# Editing an antibody against a DUF2171 protein

The antibody in this story covers a highly charged patch of a DUF2171 domain-containing protein. Part of the patch lies on strands that display acidic, histidine and lysine side chains. Beside them runs a long loop in which arginine and lysines mingle with aspartates, a proline and a glycine.

Target sequence: MAQAVQSSQIKEHMDVISSDGKKVGAVDHMEGASDIKLTRKDAPDGKHHLIPMAWVDHVDQKVHLNKAANDVTQQWRAA

Starting antibody Fv: VH: EVQLVESGGNLVQPGGSLRLSCEVSGFTVSDYLISWVRQAPGQGLEWLSIIAPLGGSAYAESVKDRFTISRPDSKNTLYLQMNSLRAEDTGTYFCARERDGGPEGLDVWGQGTTVTVSS VL: DIQMTQSPSSLSASVGDRVTITCQASQDVESYLNWYQQKPGKAPKLLIYGASSLHTGVSSKFSGSGSGTHFTLTISSLQPEDIATYYCQQGDDLPLSFGGGTKVEIK

Folding the sequences together gives this model.
Amino acid sequence: MAQAVQSSQIKEHMDVISSDGKKVGAVDHMEGASDIKLTRKDAPDGKHHLIPMAWVDHVDQKVHLNKAANDVTQQWRAA
Amino acid sequence: EVQLVESGGNLVQPGGSLRLSCEVSGFTVSDYLISWVRQAPGQGLEWLSIIAPLGGSAYAESVKDRFTISRPDSKNTLYLQMNSLRAEDTGTYFCARERDGGPEGLDVWGQGTTVTVSS
Amino acid sequence: DIQMTQSPSSLSASVGDRVTITCQASQDVESYLNWYQQKPGKAPKLLIYGASSLHTGVSSKFSGSGSGTHFTLTISSLQPEDIATYYCQQGDDLPLSFGGGTKVEIK
């Protein structure tokens, strides 16, 4: 049984890595308790995007998601 | 030294085309968000276009479909292709780099190049 | 699109005065608000980023505050070298947008 990832583990500048090992962005900050806002610089379109905490599989020096990169970029919300 | 230098501004007639260049030094052009911003004589600043490190681009509605930002891989330069120019496109055109690492802000600007669209 | 409204459009103040310029966004931009100084014939210069962070090499006489939709730039003691037009700019969403500018003069 995996432990739930805490929002306090999500830090500014952390790389965000898809389940297939690709960098899909970097953390700007937590938006409320449940959304991670990503930087514009590391986005393919230069826009802020939001991804839910529910997509986080685990956190080490990076944020690792349970979704492949194509699914992330197709399903993330514009901020 | 971090520097951006715009060139290519000129006098053109309405309906004409012009290509602006932004040559950068002191940093790799593809590592930063870089914008084009213009200023009509005596007026405020207007954001026009941006290109992201990963290559995505966006445009202000006023120039969408007429202007194209590009950044060829082999040069430390970006371009703004301007087509179907109108009198209201007259102004000074700046390229500007966004800060690295967090809250964005245009931290380095070129000195600008002047475009005049007149019959 | 996010509209930025600056006020006043111009002001005159005496040397040593405290000057406050305001900027209002048409929607919540969090702290993605930047301030620039532009002197005649020159490119803009970044003063404040992220609403309140002082850019490297900028005098601490400049300060920024606010979040959400209301922001202020303060010049603690106006000097002749501060004659310029000041612009706010939101960096939250594309298209990026600037305020209309505030021209500051010394009377």
């Amino acid at each position: 049984m995996a432990q739930a990832v805490q929002s306090s583990q999500i830090k500014e500048h952390m790389d965000v890595i898809s389940s297939d090992g690709k960098k899909v962005g970097a953390v700007d900050h937590m938006e409320g308790a449940s959304d991670i806002k990503l930087t514009r610089k590391d986005a393919p379109d230069g826009k802020h995007h939001l991804i839910p905490m529910a997509w986080v599989d685990h956190v080490d020096q990076k944020v690792h998601l349970n979704k492949a990169a194509n699914d992330v970029t197709q399903q993330w919300r514009a901020a | 030294e971090v520097q951006l230098v715009e060139s290519g501004g000129n006098l053109v007639q309405p309906g004409g085309s012009l290509r602006l260049s932004c040559e950068v030094s002191g940093f790799t052009v593809s590592d930063y968000l870089i914008s084009w911003v213009r200023q009509a004589p005596g007026q405020g600043l207007e954001w026009l276009s941006i290109i992201a490190p990963l290559g995505g681009s966006a445009y202000a509605e006023s120039v969408k479909d007429r202007f194209t930002i590009s950044r060829p891989d082999s040069k430390n330069t970006l371009y703004l292709q301007m087509n179907s120019l109108r009198a209201e496109d007259t102004g000074t055109y700046f390229c500007a780099r966004e800060r690295d690492g967090g809250p964005e802000g245009l931290d380095v600007w070129g000195q600008g190049t002047t475009v005049t669209v007149s019959s | 699109d996010i509209q930025m409204t600056q006020s006043p459009s111009s002001l005159s103040a005496s040397v040593g005065d405290r000057v406050t310029i305001t900027c209002q966004a048409s929607q919540d931009v969090e702290s993605y608000l930047n301030w620039y100084q532009q002197k005649p014939g020159k490119a803009p210069k970044l003063l404040i980023y992220g609403a309140s962070s002082l850019h490297t090499g900028v005098s601490s006489k400049f300060s920024g505050s606010g979040s959400g939709t209301h922001f202020t730039l303060t010049i603690s003691s106006l000097q002749p070298e501060d004659i310029a037009t000041y612009y706010c700019q939101q960096g939250d969403d594309l298209p990026l947008s600037f305020g209309g500018g505030t021209k500051v003069e010394i009377k």

Every structure here, and every gain, loss or tie, is a computational estimate rather than a measurement. Numbering is sequential along each chain. Antibody residues are marked heavy or light, and all others belong to the target. Each mutant is built from and compared with the best design so far, called the template.

## 1. What does heavy A52→P do?

Computed binding goes up. In CDR-H2, alanine only grazes the target's A43 and G46, whereas proline rests against G46. Glycine leaves its backbone exposed, and the compact ring probably fits that surface more closely. This mutant becomes the template.

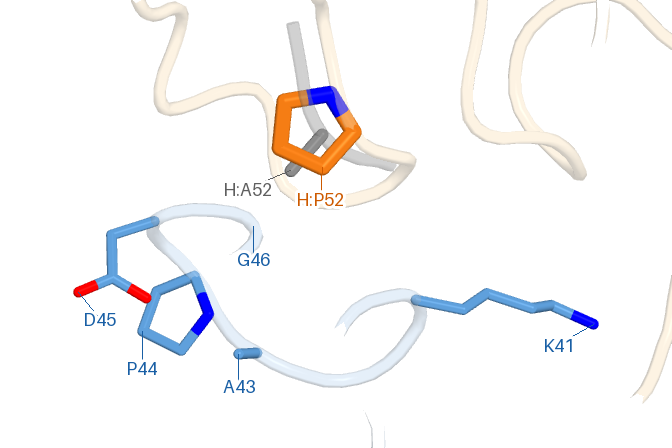
Heavy A52→P near target A43 and G46, with the old side chain gray, the new one orange and target residues blue. Dashes in these pictures mark polar contacts in a single prediction; the text follows the consensus of the predictions, so the two can differ.

## 2. How does light E30→D fare?

The edit is predicted to be harmful and is dropped. Either acid at this CDR-L1 position forms a salt bridge with target K37 and sits near the like charge of E31, but only glutamate hydrogen bonds to H29. Nearby, light Y32 loses its own bond to H29 and its packing on D28. Glutamate's extra reach seems to matter.

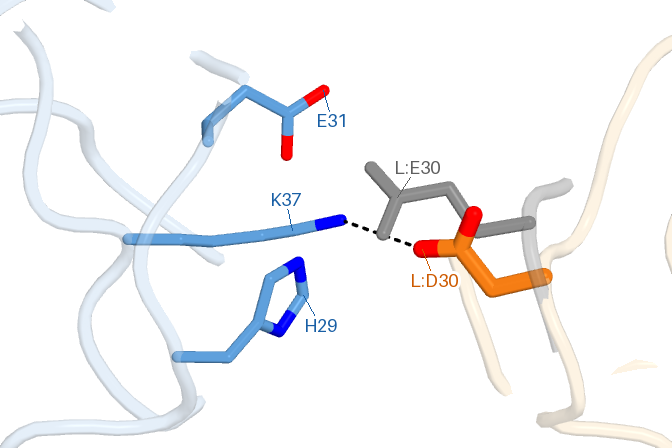
Light E30→D beside target H29, E31 and K37.

## 3. What about heavy L54→S with light L96→N?

Computed binding falls sharply, so the template stays. Heavy L54 in CDR-H2 lies against target P44, while light L96 in CDR-L3 just brushes R40. The mutant cannot be placed reliably on the target. Losing nonpolar surface is a plausible cause, but either edit could be responsible.

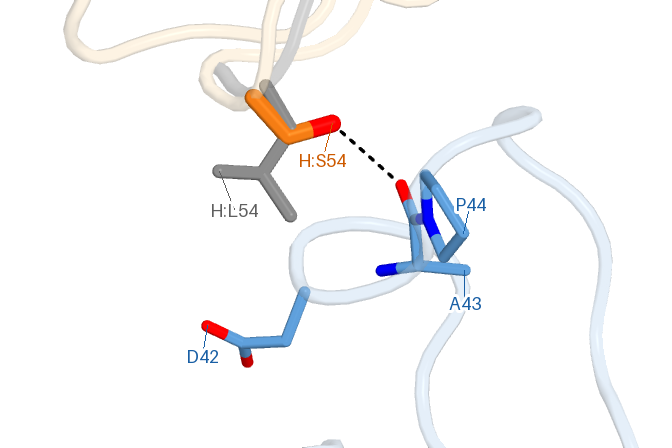
Heavy L54→S near target D42, A43 and P44.

## 4. What happens with light Y32→F?

This is expected to hurt, and tyrosine stays. The CDR-L1 ring still nestles among target D28, H29, K37 and H48, but without the hydroxyl it makes no hydrogen bonds to D28 or H29. Such polar surroundings apparently reward more than an aromatic shape.

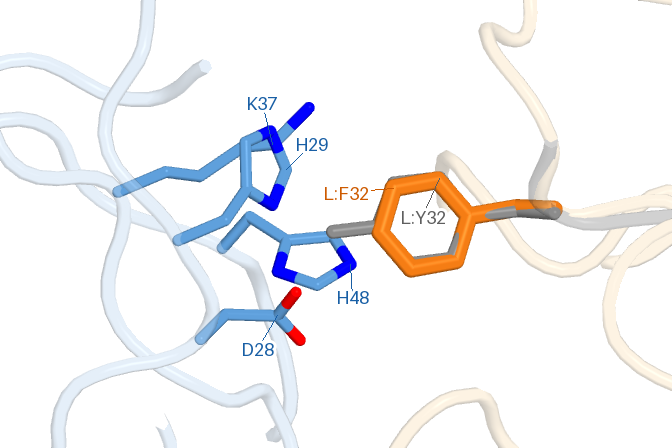
Light Y32→F among target D28, H29, K37 and H48.

## 5. How do heavy P103→R and light D92→E combine?

Computed binding is about the same, and neither edit is kept. In CDR-H3, proline has no lasting target contact, while arginine forms a salt bridge with D28. In CDR-L3, either acid pairs with target K37. Light Y32 loses its hydrogen bond to H29, which may offset the new bridge.

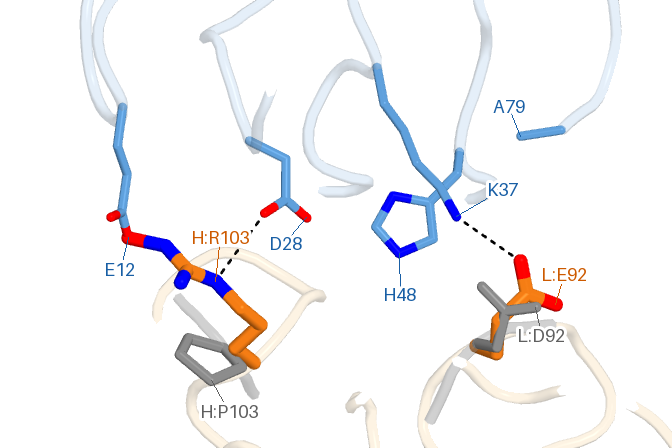
Heavy P103→R and light D92→E with target D28, K37 and H48.

## 6. What comes of heavy G56→Q, D100→Y and E104→Y plus light Y32→Q?

The set is predicted to be very harmful and is discarded. In the template, heavy G56 makes a backbone hydrogen bond with target P44, heavy D100 pairs with K41, heavy E104 skims the loop, and light Y32 bonds to D28 and H29. No dependable model of the new complex emerges, so the effects cannot be separated.

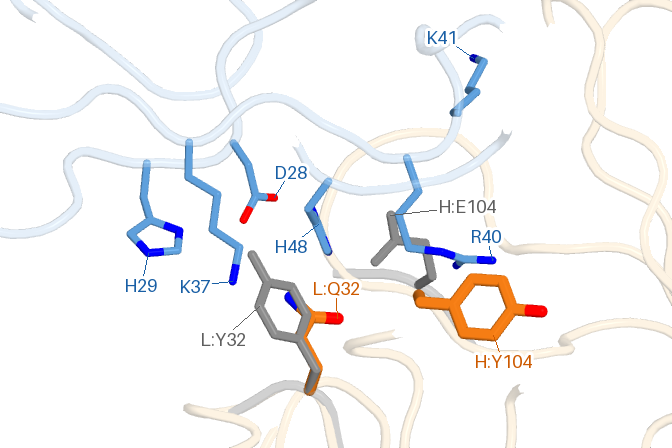
Light Y32→Q and heavy E104→Y, laid onto the template's pose, near target D28, H29, R40 and H48.

## 7. What does light D92→E do alone?

It is predicted to be harmless but brings no gain, so the template is unchanged. The salt bridge with target K37 survives the extra methylene. Unlike light position 30, this site seems to accept either length of acid.

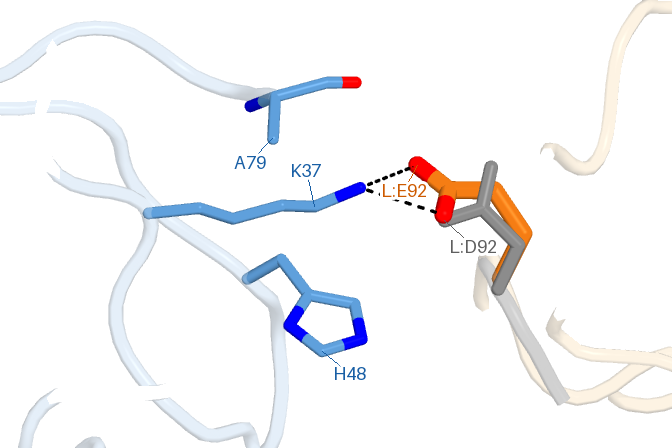
Light D92→E beside target K37, H48 and A79.

## 8. What about heavy P52→V with heavy D100→T?

Computed binding holds roughly level, and the template stays. Valine covers target G46 as proline does, and threonine touches K41 without aspartate's salt bridge. Heavy P53 also loses its packing on K41, and heavy G56 its backbone bond to P44. The contacts do not explain why these losses cost so little.

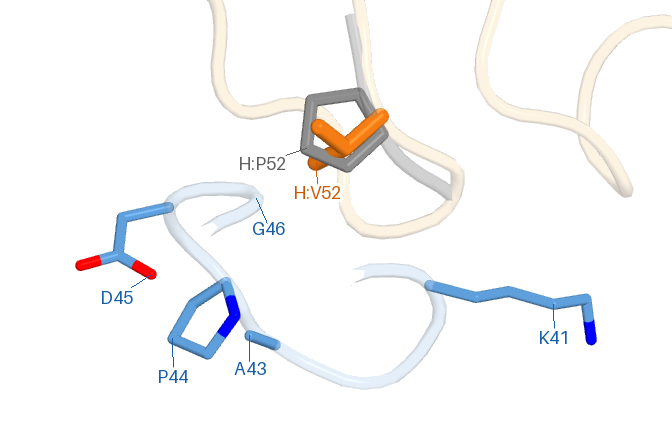
Heavy P52→V near target K41, P44 and G46.

## 9. How do heavy I34→M, P103→R and G105→H fare with light D92→E?

Together they are predicted to be helpful, and all four enter the template. Heavy R103 pairs with target D28 and leans on H29, where proline made no stable contact. Light E92 keeps the bridge to K37 and adds a backbone hydrogen bond with H48. Heavy G102 gains a backbone bond to E12, and heavy D100 settles against T39, though close to the negative D42. Light Y32 again gives up its bond to H29.

Heavy positions 34 and 105 have no persistent target contact before or after, yet they are all that separates this from mutant 5. One or both may help by shaping CDR-H3.

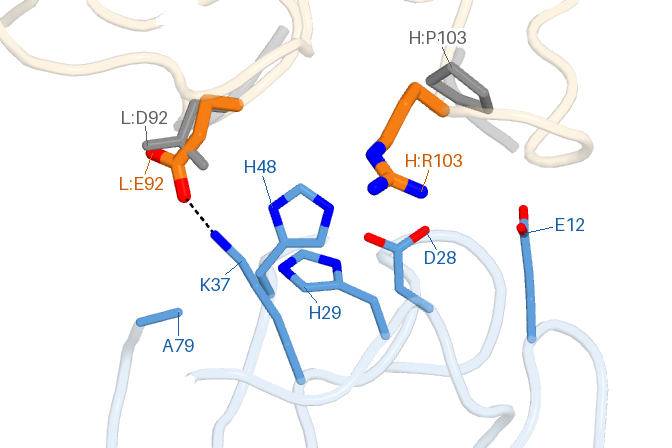
Light D92→E and heavy P103→R with target E12, D28, H29, K37 and H48.

## 10. What follows from heavy L54→I and G56→K plus light Y32→H and E92→Y?

Computed binding drops steeply, and none is kept. The heavy edits alter residues that meet target P44, while the light edits replace the tyrosine bonded to D28 and the acid paired with K37. Disturbing both regions may be too much, but the mutant's placement is too uncertain to tell.

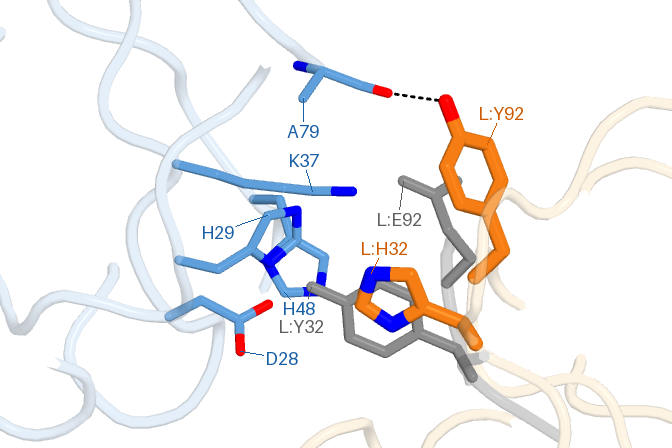
Light Y32→H and E92→Y near target D28, H29, K37 and H48.

## 11. What about heavy D100→M and R103→Q with light L94→M and L96→N?

These are expected to hurt badly, so the template stands. The heavy edits remove the charges that pair with target K41 and D28. The light edits replace leucines that lie against K47 and graze R40. With no trustworthy model of the complex, no single edit can be blamed.

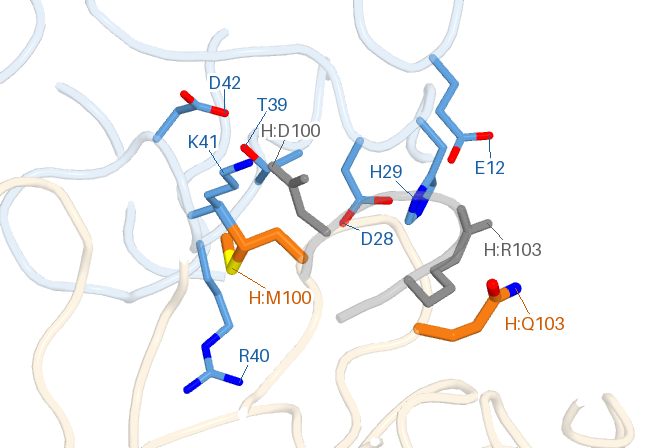
Heavy D100→M and R103→Q with target D28, H29, T39 and K41.

## 12. What do light E30→G and E92→D do together?

Computed binding goes far down, and the pair is rejected. Glycine gives up glutamate's bonds to target H29 and K37. Aspartate still pairs with K37 but lacks the backbone bond with H48. Light Y32 regains its bond to H29, while heavy D100 loses its packing on T39 and heavy R103 its bridge to D28. Mutant 2 makes light position 30 the likelier cause, though it is not isolated here.

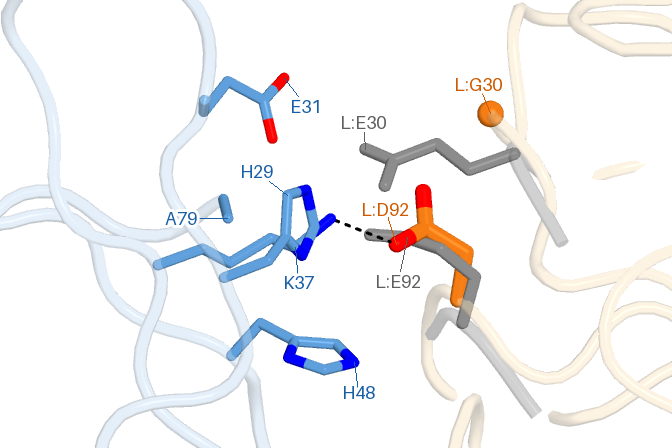
Light E30→G and E92→D beside target H29, E31, K37 and H48.

## 13. How does heavy D100→H fare?

It is predicted to be harmful and is left out. Histidine still rests on target T39 and K41 and removes a negative charge near D42, but the K41 salt bridge disappears. Heavy E104 also loses its packing on H48, and light E92 its backbone bond there. Since mutant 8 tolerates losing that bridge, these knock-on changes may be part of the cost.

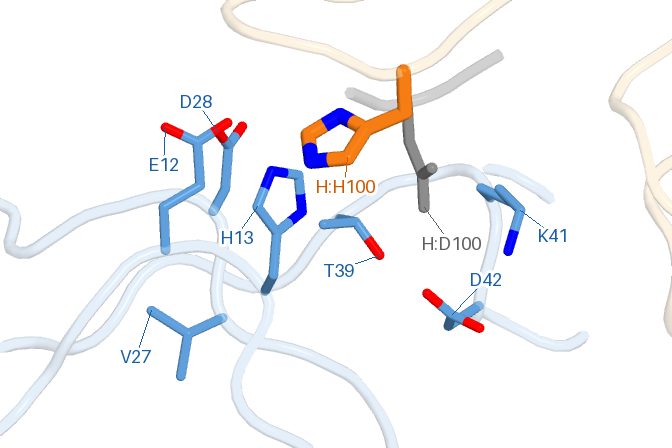
Heavy D100→H near target T39, K41 and D42.

## 14. What happens with heavy D100→E and G101→N?

Computed binding rises, and both edits join the template. Glutamate keeps the packing on target T39 and K41 and the K41 salt bridge, but its charge no longer sits close to D42. Asparagine, like glycine, only skims E12 and H13. Reduced repulsion is a reasonable explanation, although neither edit is tested alone.

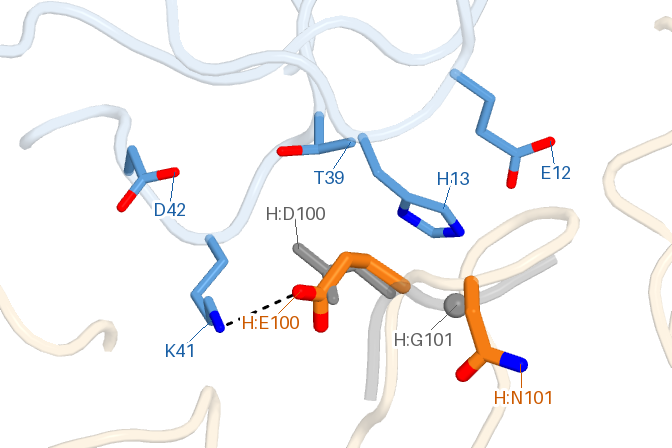
Heavy D100→E and G101→N with target E12, H13, T39, K41 and D42.

## 15. What does heavy L33→E do?

It is expected to hurt a great deal, so leucine stays. In CDR-H1, glutamate lies against target R40 and K41 as leucine does, and adds a salt bridge with R40. Light D93 gains a bridge to K47, while heavy R103 loses its own to D28. These contacts hardly explain so large a drop. Perhaps burying another acid is costly when heavy E98 already pairs with R40.

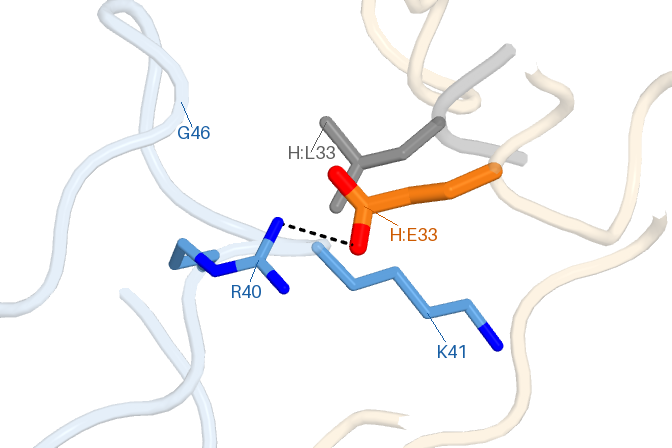
Heavy L33→E beside target R40, K41 and G46.

## 16. How do light D93→N and L94→V combine?

Computed binding falls a long way, and neither is retained. Asparagine loses aspartate's faint contact with target K47. Leucine lies against K47, but the shorter valine merely brushes R40 and G46. Heavy E100 loses its packing on T39, heavy E104 its packing on H48, and light E92 its backbone bond with H48. The pair may unsettle the fit well beyond CDR-L3.

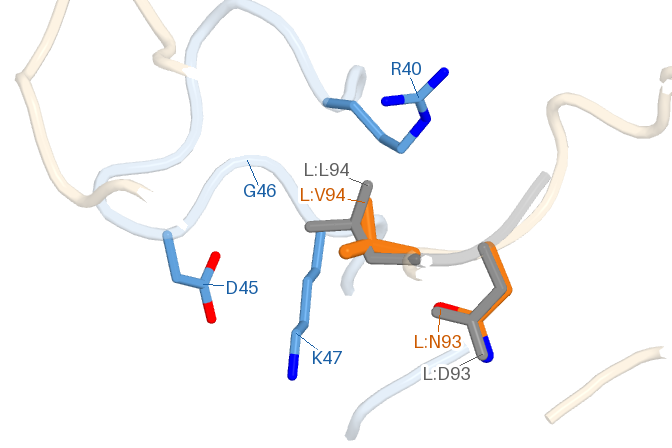
Light D93→N and L94→V near target R40, G46 and K47.

## 17. What about heavy L54→E, G55→S and E104→Q with light E92→V?

The combination is predicted to be severely harmful and is set aside. In the template, heavy L54 covers target P44 and heavy G55 grazes it. Heavy E104 hydrogen bonds to H48 and the R40 backbone, and light E92 pairs with K37. A charge facing proline and a hydrocarbon facing lysine's charge both look like poor matches, but there is no reliable structure to confirm this.

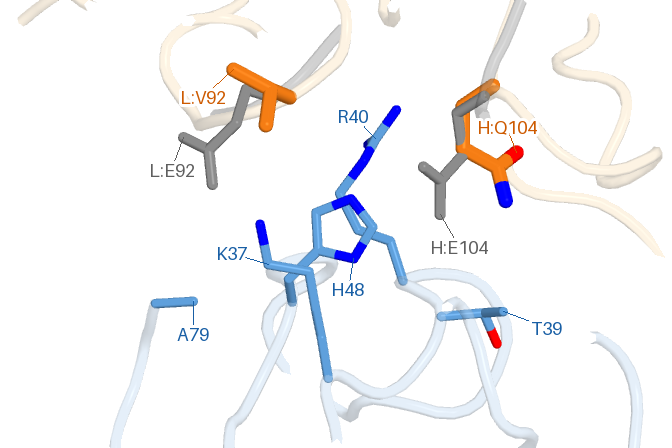
Heavy E104→Q and light E92→V with target K37, R40 and H48.

## The resulting design

Mutant 14 is the best overall, with a confidently modelled interface and computed binding far above the start. It carries heavy I34→M, A52→P, D100→E, G101→N, P103→R and G105→H, plus light D92→E.

Final sequence: VH: EVQLVESGGNLVQPGGSLRLSCEVSGFTVSDYLMSWVRQAPGQGLEWLSIIPPLGGSAYAESVKDRFTISRPDSKNTLYLQMNSLRAEDTGTYFCARERENGREHLDVWGQGTTVTVSS VL: DIQMTQSPSSLSASVGDRVTITCQASQDVESYLNWYQQKPGKAPKLLIYGASSLHTGVSSKFSGSGSGTHFTLTISSLQPEDIATYYCQQGEDLPLSFGGGTKVEIK

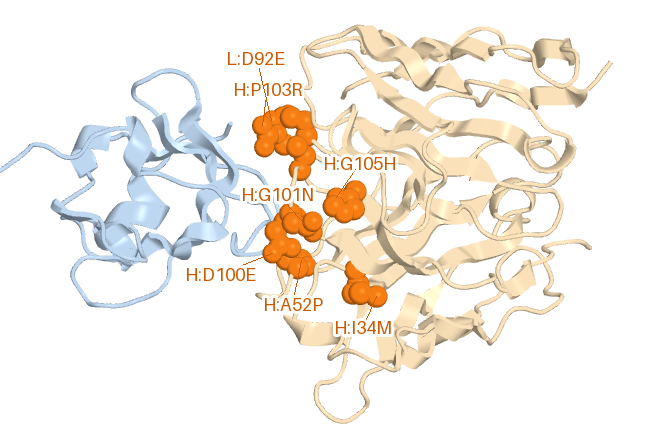
The whole final complex, with the target pale blue, the antibody pale orange and side chains that differ from the start as orange spheres.

## What this target wants from a binder

Over the target's strands, the predictions favor glutamate at light 30 and an acid at light 92 to meet K37, with tyrosine at light 32 offering both a ring and a hydroxyl to D28. Arginine at heavy 103 also pairs with D28, though a gain appears only in the combination that includes heavy M34 and H105.

Along the loop, they favor a mix of acids and nonpolar side chains. Heavy E98, E100 and E104 engage target R40, K41 and H48. Leucines at heavy 33, heavy 54 and light 94 cover R40 and K41, P44, and K47 respectively, while a compact proline at heavy 52 fits against G46.

The predictions argue against shortening light E30, removing the light Y32 hydroxyl, putting histidine at heavy 100, or changing the chemistry of several established contacts at once. They also favor leaving those leucines alone: every mutant that replaces one has much lower computed binding, even when the replacement gains a salt bridge.